The target is a beta-hydroxyacyl-ACP dehydratase from Dysosmobacter sp., a type of enzyme used in bacterial fatty acid synthesis. The sequence shown may be a single domain of it.

Target sequence: MLLIDEVNELIPGQRITATFWVDPAREIFKGHCPGAPVLPGVYTMEATAQATDLVLMTKPAYADKVPLFLGINNVKFRKKILPGDTLEIHAELLSERAKKAIATCKCAVYTAGDLAAETGVTIAMR

Starting binder, a 66-residue miniprotein: RIRLRIRLREESPLTAEEQAKRAQNIARAFLRLAARRSGSEEAVKDIEIEIEVRDTNGTSVRFPLN

Computed backbone of the complex, before any changes:
Amino acid sequence: MLLIDEVNELIPGQRITATFWVDPAREIFKGHCPGAPVLPGVYTMEATAQATDLVLMTKPAYADKVPLFLGINNVKFRKKILPGDTLEIHAELLSERAKKAIATCKCAVYTAGDLAAETGVTIAMR
Amino acid sequence: RIRLRIRLREESPLTAEEQAKRAQNIARAFLRLAARRSGSEEAVKDIEIEIEVRDTNGTSVRFPLN
Repeated sequence: MLLIDEVNELIPGQRITATFWVDPAREIFKGHCPGAPVLPGVYTMEATAQATDLVLMTKPAYADKVPLFLGINNVKFRKKILPGDTLEIHAELLSERAKKAIATCKCAVYTAGDLAAETGVTIAMR
Repeated sequence: RIRLRIRLREESPLTAEEQAKRAQNIARAFLRLAARRSGSEEAVKDIEIEIEVRDTNGTSVRFPLN
């Protein structure tokens, strides 16, 4: 499921700012907290993984490579995310093992100017 | 149908040819991501992509894609 709706800034191999509109009509909200739905944290983590993929996939050296999810760490959820929220997703390259094609981004998710989540995402480009 | 506007910032000035190549590469990367996350190439056929390439000179070029 593609979550990112807009890329506001991208510097290949360095950082991205992207937008995820939490559309209330998404199937995500069926059967999860009926009556007072919240976005499950797994979707917030997935959005940061998609942003991380774009940071690396847009490097010329990785143009023909496929991102493989290796892991996520340092996950902190600081604010509930509700249907109708717009998420501003930041991913910034922290480290890259170029010989192994393994990279880690530090990610932050904001809504309405408030920090809602933080993740560390590690991928391999194969 | 999904419509995206992608803005790039480059660290150095780009020629018009370099801007077009960067836009094409970014659009390709996004479509590859979209296909993988959606599980089908059919889902990405309706994606409309407009790319704005902005360099350090503040120059912007838009590449609307159907």

The site has two parts. An exposed target strand, from Asp5 to Ile11, pairs with the binder's first strand. Beside it, the binder's first helix lies across a hydrophobic patch formed by the target's Leu2, Leu10, Leu54 and Met57, with the target's acidic Glu46 and Asp53 at one end. Every structure here, and every verdict on whether a mutation helps, hurts or leaves binding alone, is computed rather than measured.

## Candidate 1: R7V

R7V, in the binder's strand, leaves predicted binding about the same. Arg7 forms backbone hydrogen bonds with the target's Val7 and Leu10 and rests against its Asn8. Valine keeps only the Leu10 bond, though its liking for strands may offset the loss. The starting design remains the parent sequence, the best so far and the basis for the next candidate.

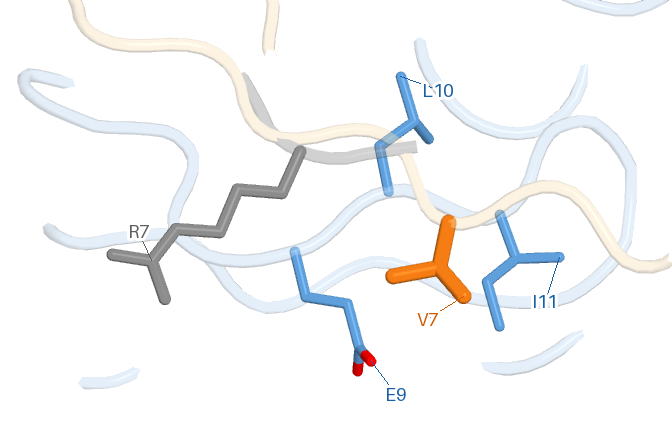
R7V near the target's Glu9, Leu10 and Ile11, with the old binder laid onto the new pose; close-ups show old side chains in gray, new ones in orange and target residues in blue. These views use one predicted model apiece and draw its polar contacts as dashes; the text goes by what most predictions agree on, which may be fewer bonds.

## Candidate 2: R37D

With R37D, in the helix, the binder is predicted to bind more weakly. Arg37 forms salt bridges with the target's Glu46 and Asp53 and touches its Met1, Leu2 and Gln50. The mutant cannot be placed reliably, plausibly because aspartate brings negative charge toward two acids. The mutation is dropped.

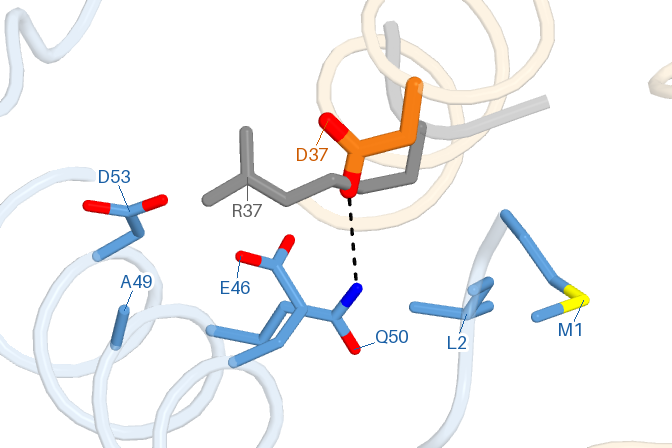
R37D with the target's Met1, Leu2, Glu46, Gln50 and Asp53.

## Candidate 3: R36A

Computed binding holds roughly level with R36A. In the helix, Arg36 lies against the target's Val66 and hydrogen-bonds to its Pro67 backbone, whereas alanine makes no lasting contact. These interactions appear dispensable, but the parent sequence stays as it is.

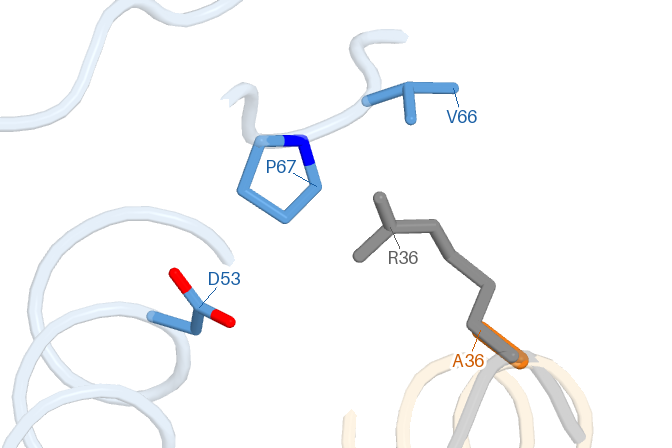
R36A with the target's Asp53, Val66 and Pro67.

## Candidate 4: I6Q

The strand mutation I6Q is predicted to diminish binding. Ile6 sits against the target's Val7, while glutamine instead touches its Leu10 and bonds to that backbone. The binder's Arg7 loses both backbone hydrogen bonds, and its Arg3 gains bonds to the target's Asp5 and Val7. This suggests that the strand slips out of register without its hydrophobic anchor, and Ile6 is retained.

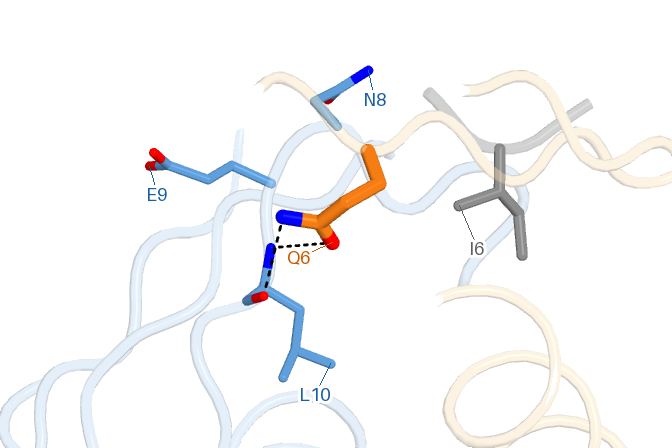
I6Q with the target's Asn8, Glu9 and Leu10, the old binder laid onto the new pose.

## Candidate 5: E10R

Predicted binding is weaker with E10R, at the end of the binder's strand. Glu10 only grazes the target's Pro12, and arginine makes no consistent contact. So small a difference does not explain the result. Glutamate stays.

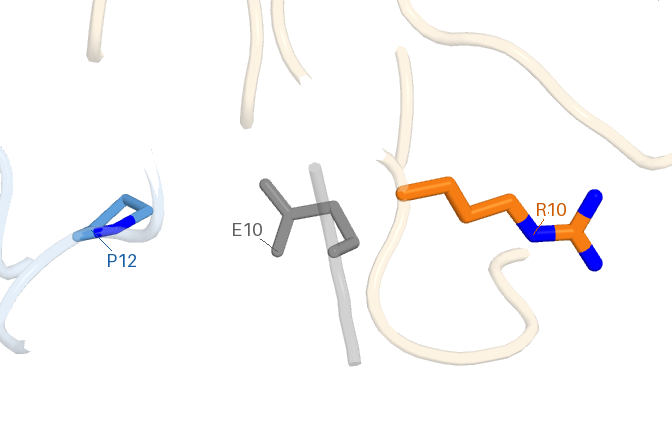
E10R beside the target's Pro12.

## Candidate 6: R7E, L8E, F30S, R36K

When R7E, L8E, F30S and R36K come together, computed binding goes down sharply. No dependable pose emerges. In the parent sequence, Arg7 pairs with the target strand, Leu8 touches the target's Leu10, Phe30 covers its Leu2 and Leu54, and Arg36 reaches its Val66. Removing two hydrophobic side chains and adding acids beside an acidic strand could both hurt, but the effects cannot be separated. None is kept.

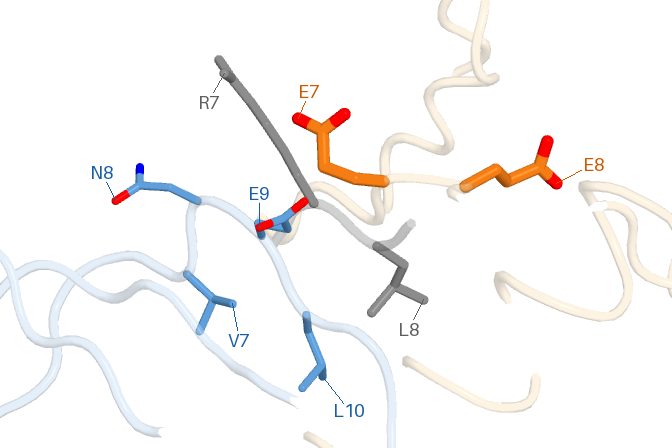
R7E and L8E along the target's Val7 to Leu10, with the variant laid onto the earlier design's pose.

## Candidate 7: R9K

R9K makes little difference to predicted binding. Arg9, in the strand, forms a salt bridge with the target's Glu9, bonds to its Leu10 backbone and leans on its Ile11. Lysine merely brushes Ile11, and the binder's Arg7 loses a backbone bond. Another long, positive side chain evidently suffices without those specific contacts, though it is not adopted.

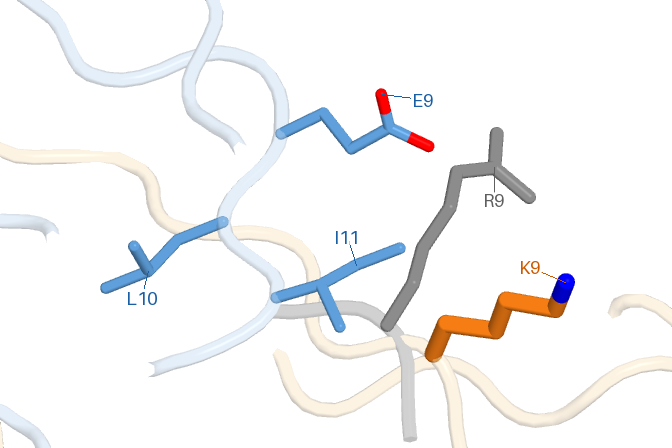
R9K with the target's Glu9, Leu10 and Ile11.

## Candidate 8: N25R

The binder carrying N25R is predicted to bind more tightly. Asn25, in the helix, has no regular partner on the target. Arginine hydrogen-bonds to the backbone of the target's Thr58 and lies against its Pro60, so the extra reach probably extends the interface. This candidate becomes the parent sequence.

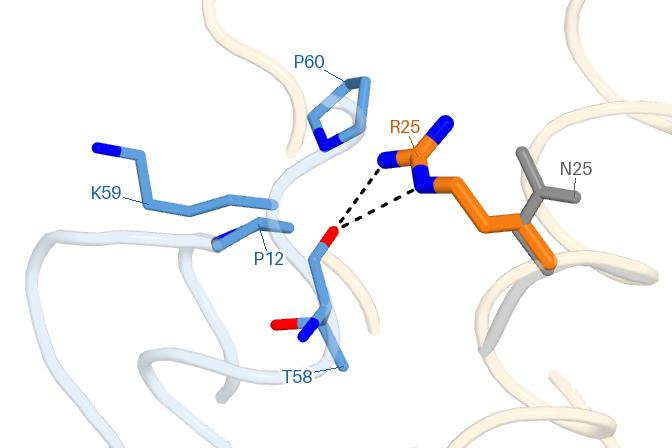
N25R with the target's Thr58, Lys59 and Pro60.

## Candidate 9: E10V, R25Y, I26L, R28N

Combining E10V, R25Y, I26L and R28N is predicted to diminish binding greatly. Tyr25 finds contacts with the target's Thr58, Lys59 and Ala63, but Leu26 loses isoleucine's contact with the target's Leu10, and Asn28 gives up a salt bridge to its Asp64. Val10 loses a faint touch on the target's Pro12, and the binder's Ala29 parts from the target's Met57 and Thr58. The helix seems less well seated, though no single mutation can be blamed. All are discarded.

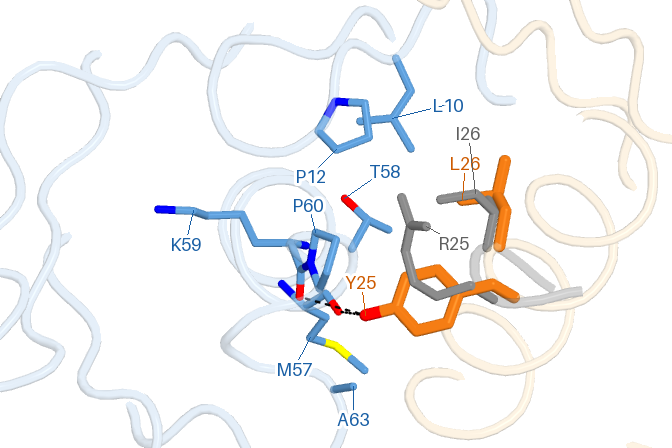
R25Y and I26L near the target's Leu10, Met57, Thr58, Pro60 and Ala63.

## Candidate 10: R37K

Predicted binding is essentially unchanged by R37K. Lysine keeps the backbone bond to the target's Met1, the contact with its Gln50 and the salt bridge to its Glu46, while losing the bridge to Asp53. One bridge seems to serve about as well as two. The parent sequence keeps Arg37.

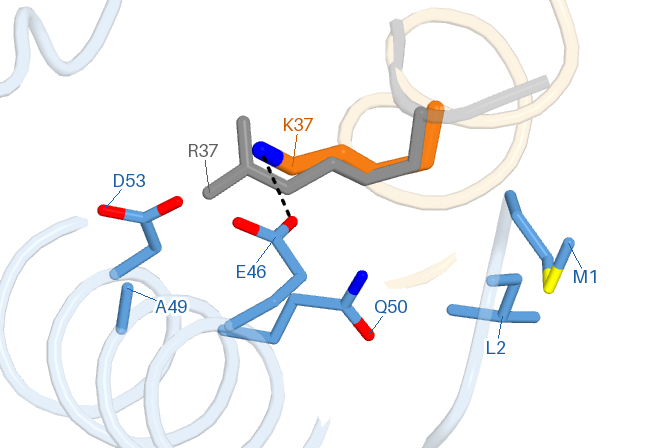
R37K with the target's Met1, Leu2, Glu46, Gln50 and Asp53.

## Candidate 11: I2R, L8V, R37Y, S38E

With I2R, L8V, R37Y and S38E, predicted binding is much stronger. Where the loop residue Ile2 made no lasting contact, arginine forms a salt bridge with the target's Asp5 and bonds to its Leu2 and Ile4 backbones, despite lying near the target's Arg26. Val8 keeps a contact with the target's Pro12 but leaves its Leu10.

In the helix, Tyr37 exchanges both salt bridges for a hydrogen bond to the target's Asp53 and lies against its Met1, Leu2 and Gln50. Glu38 bonds to the target's Leu2 backbone, where serine made only slight contact. A firmer hold on the start of the target chain may explain the gain, but the credit belongs to the group. All four enter the parent sequence.

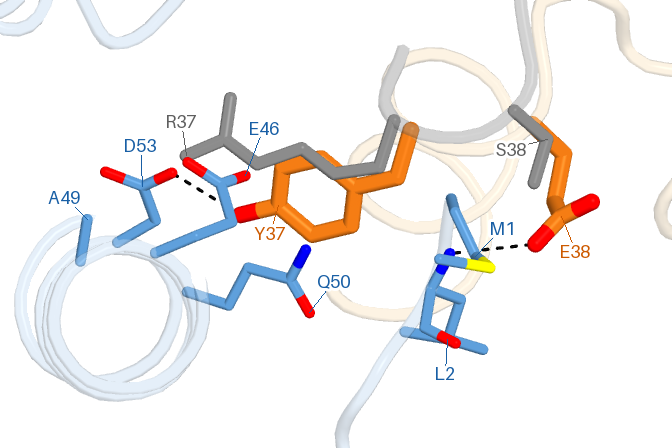
R37Y and S38E with the target's Met1, Leu2, Glu46, Gln50 and Asp53.

## Candidate 12: R2F

Computed binding goes down with R2F. Phenylalanine can make neither arginine's salt bridge to the target's Asp5 nor its side-chain hydrogen bonds, and it finds no stable contact of its own. This supports a role for Arg2 in the previous gain, and it is retained.

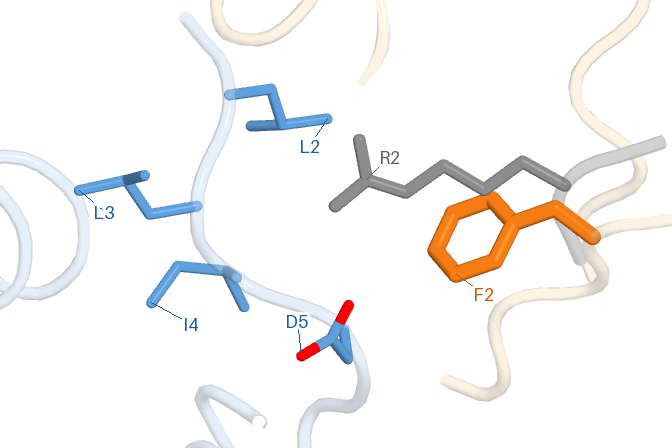
R2F with the target's Leu2, Leu3, Ile4 and Asp5.

## Candidate 13: R7N

R7N is predicted to boost binding. Asparagine gives up arginine's salt bridge with the target's Glu6 but preserves the backbone pairing with its Val7 and Leu10. It also adds hydrogen bonds to the target's Val7 and Asn8 backbones. A short amide seems well suited to securing this strand edge, something valine's side chain cannot do. The mutation joins the parent sequence.

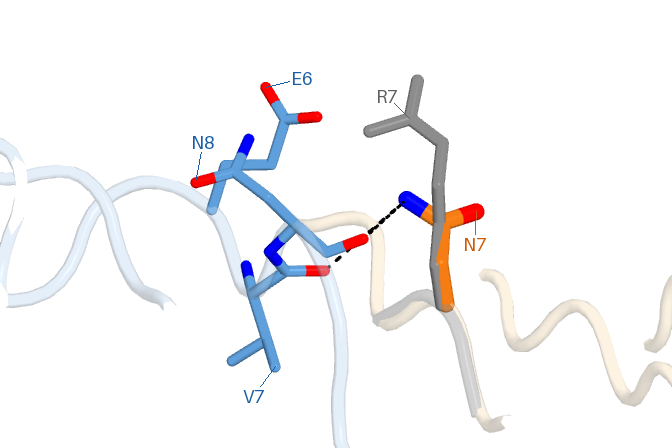
R7N with the target's Glu6, Val7 and Asn8.

## Candidate 14: L4E, N7R, I26L, A29W

A candidate with L4E, N7R, I26L and A29W is predicted to bind far more weakly. Glu4 replaces a leucine against the target's Asp5, bringing like charges together, and Arg7 undoes the previous gain. Leu26 again misses the target's Leu10. Trp29 extends alanine's contact with the target's Met57 to its Thr58 and Ala63, but may crowd the helix, since the binder's Arg32 and Leu33 each lose a contact. The harm may be shared, and the set is rejected.

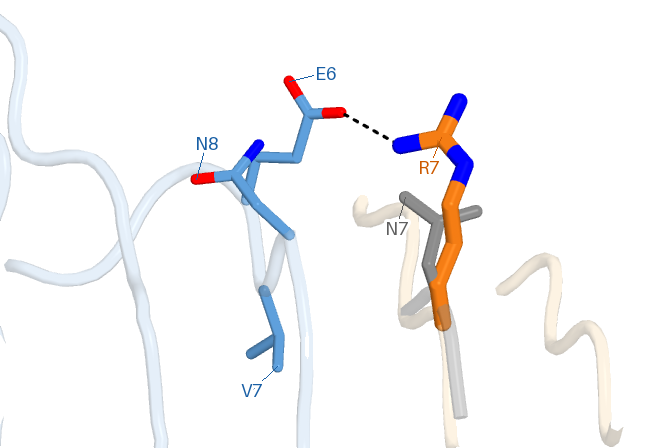
N7R with the target's Glu6, Val7 and Asn8.

## Candidate 15: V8T, A29G, R32Q, A34V

Predicted binding is much weaker with V8T, A29G, R32Q and A34V. The model cannot settle on a pose. Beforehand, Val8 touches the target's Pro12, Ala29 and Arg32 meet its Met57, and Ala34 meets its Leu2, with Arg32 also reaching the target's Ala63 and Asp64. Glycine and valine both favor helices less than alanine does, which may contribute. The parent sequence stands.

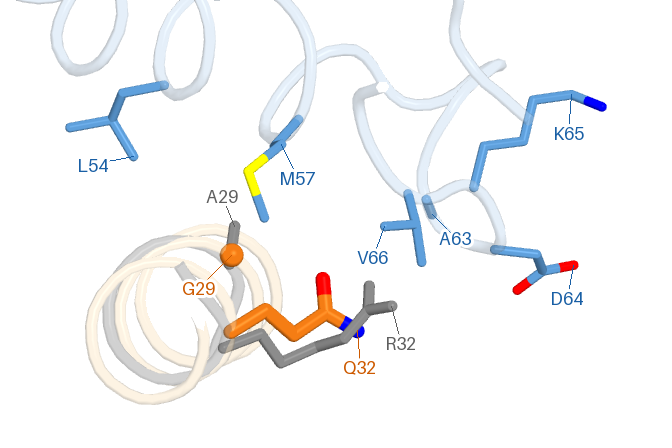
R32Q and A29G near the target's Leu54, Met57 and Ala63 to Val66.

## Candidate 16: R22G

R22G sends computed binding steeply down. Neither residue keeps up contact with the target, although farther along the helix Leu33 and Arg36 lose their contacts with the target's Pro67 and Val66. Glycine may destabilize the helix, an indirect effect that the contacts alone cannot establish. Arg22 stays.

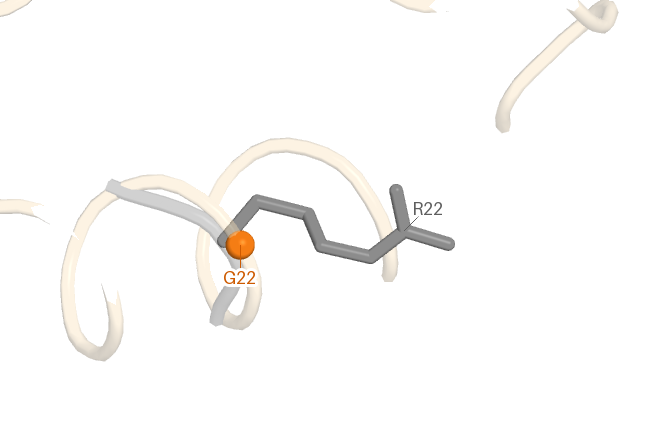
R22G, with no target residue close enough to be drawn.

## Candidate 17: K21R

The helix mutation K21R is predicted to diminish binding. Both side chains are positive and neither engages the target consistently, so the contacts offer no explanation. Lys21 is kept.

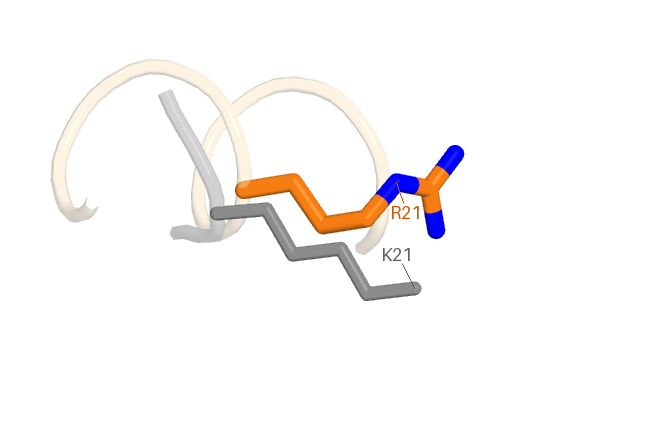
K21R, shown without target residues because none is close enough.

## Candidate 18: R9A

With R9A, the binder is predicted to bind much more weakly. Alanine keeps the backbone bond to the target's Leu10 but loses the salt bridge to its Glu9 and the contact with its Ile11. Relief from the like charge of the target's Arg15 does not compensate. Since lysine was tolerated in an earlier parent sequence, length or positive charge probably matters more than the exact salt bridge. Arg9 remains.

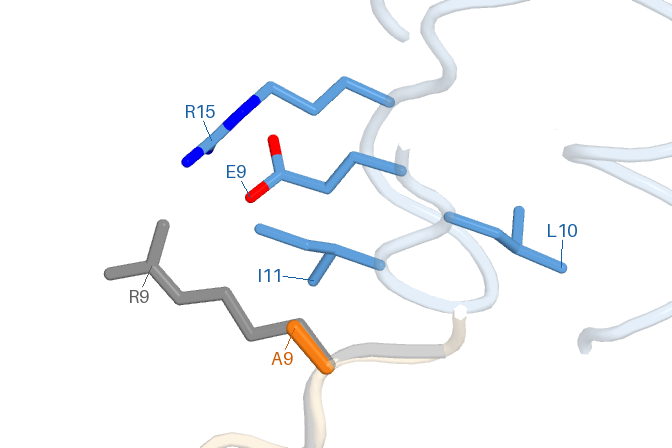
R9A with the target's Glu9, Leu10, Ile11 and Arg15.

## Candidate 19: L4D, R5L, F30L, A34P

Computed binding goes down markedly with L4D, R5L, F30L and A34P. No trustworthy pose is found. In the parent sequence, Leu4 touches the target's Asp5, Arg5 pairs with its Val7 backbone, and Phe30 and Ala34 share its Leu2. An acid beside Asp5, a smaller side chain on the hydrophobic patch and a proline within the helix are all plausible causes. None is carried forward.

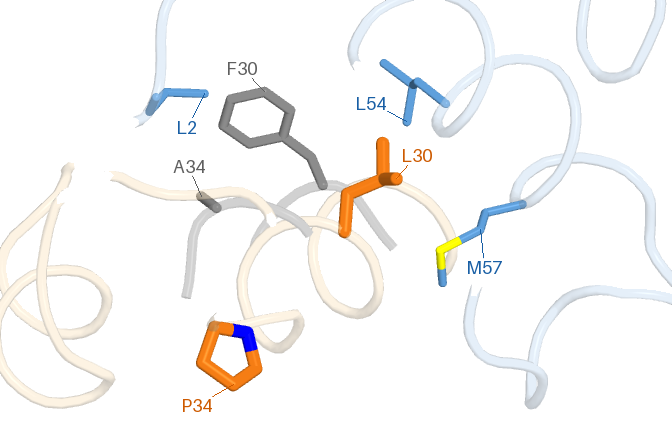
F30L and A34P near the target's Leu2, Leu54 and Met57, with the variant laid onto the earlier design's pose.

## What the target asks of a binder

The best design is candidate 13, which carries I2R, R7N, L8V, N25R, R37Y and S38E. It is predicted to bind much more tightly than the starting design, with a confidently modelled interface.

Final sequence: RRRLRINVREESPLTAEEQAKRAQRIARAFLRLAARYEGSEEAVKDIEIEIEVRDTNGTSVRFPLN

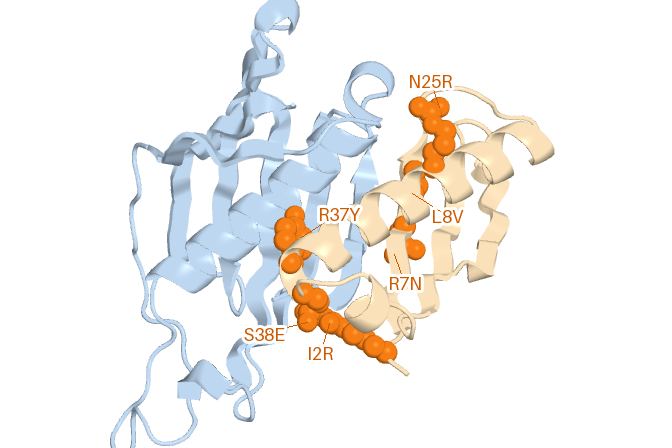
The final complex, with the target in pale blue, the binder in pale orange and side chains that differ from the start as orange spheres.

Along the binder's strand, the predictions favor backbone pairing through positions 5, 7 and 9, with hydrophobic Ile6 against the target's Val7, the short amide of Asn7, and a long, positive side chain at 9. In the preceding loop, they favor Arg2 beside the target's Asp5.

On the helix, the binder's Ile26, Ala29, Phe30, Leu33 and Ala34 cover the hydrophobic patch, with Arg32 at its rim, although none was tested alone. Arginine is preferred to asparagine at 25, even though its contacts do not persist in the final model. Position 37 accepts arginine or lysine, and tyrosine with Glu38 belongs to the best combination. The Arg36 side chain appears optional.

The predictions argue against aspartate at 37, glutamine at 6, alanine at 9 and phenylalanine at 2. Acids facing the target's acidic strand and substitutions on the helix's hydrophobic face are suspect, on evidence from combined mutations only. The binder's Glu10, Lys21 and Arg22 are best kept despite their slight or absent contacts, and glycine at 22 is especially costly to predicted binding.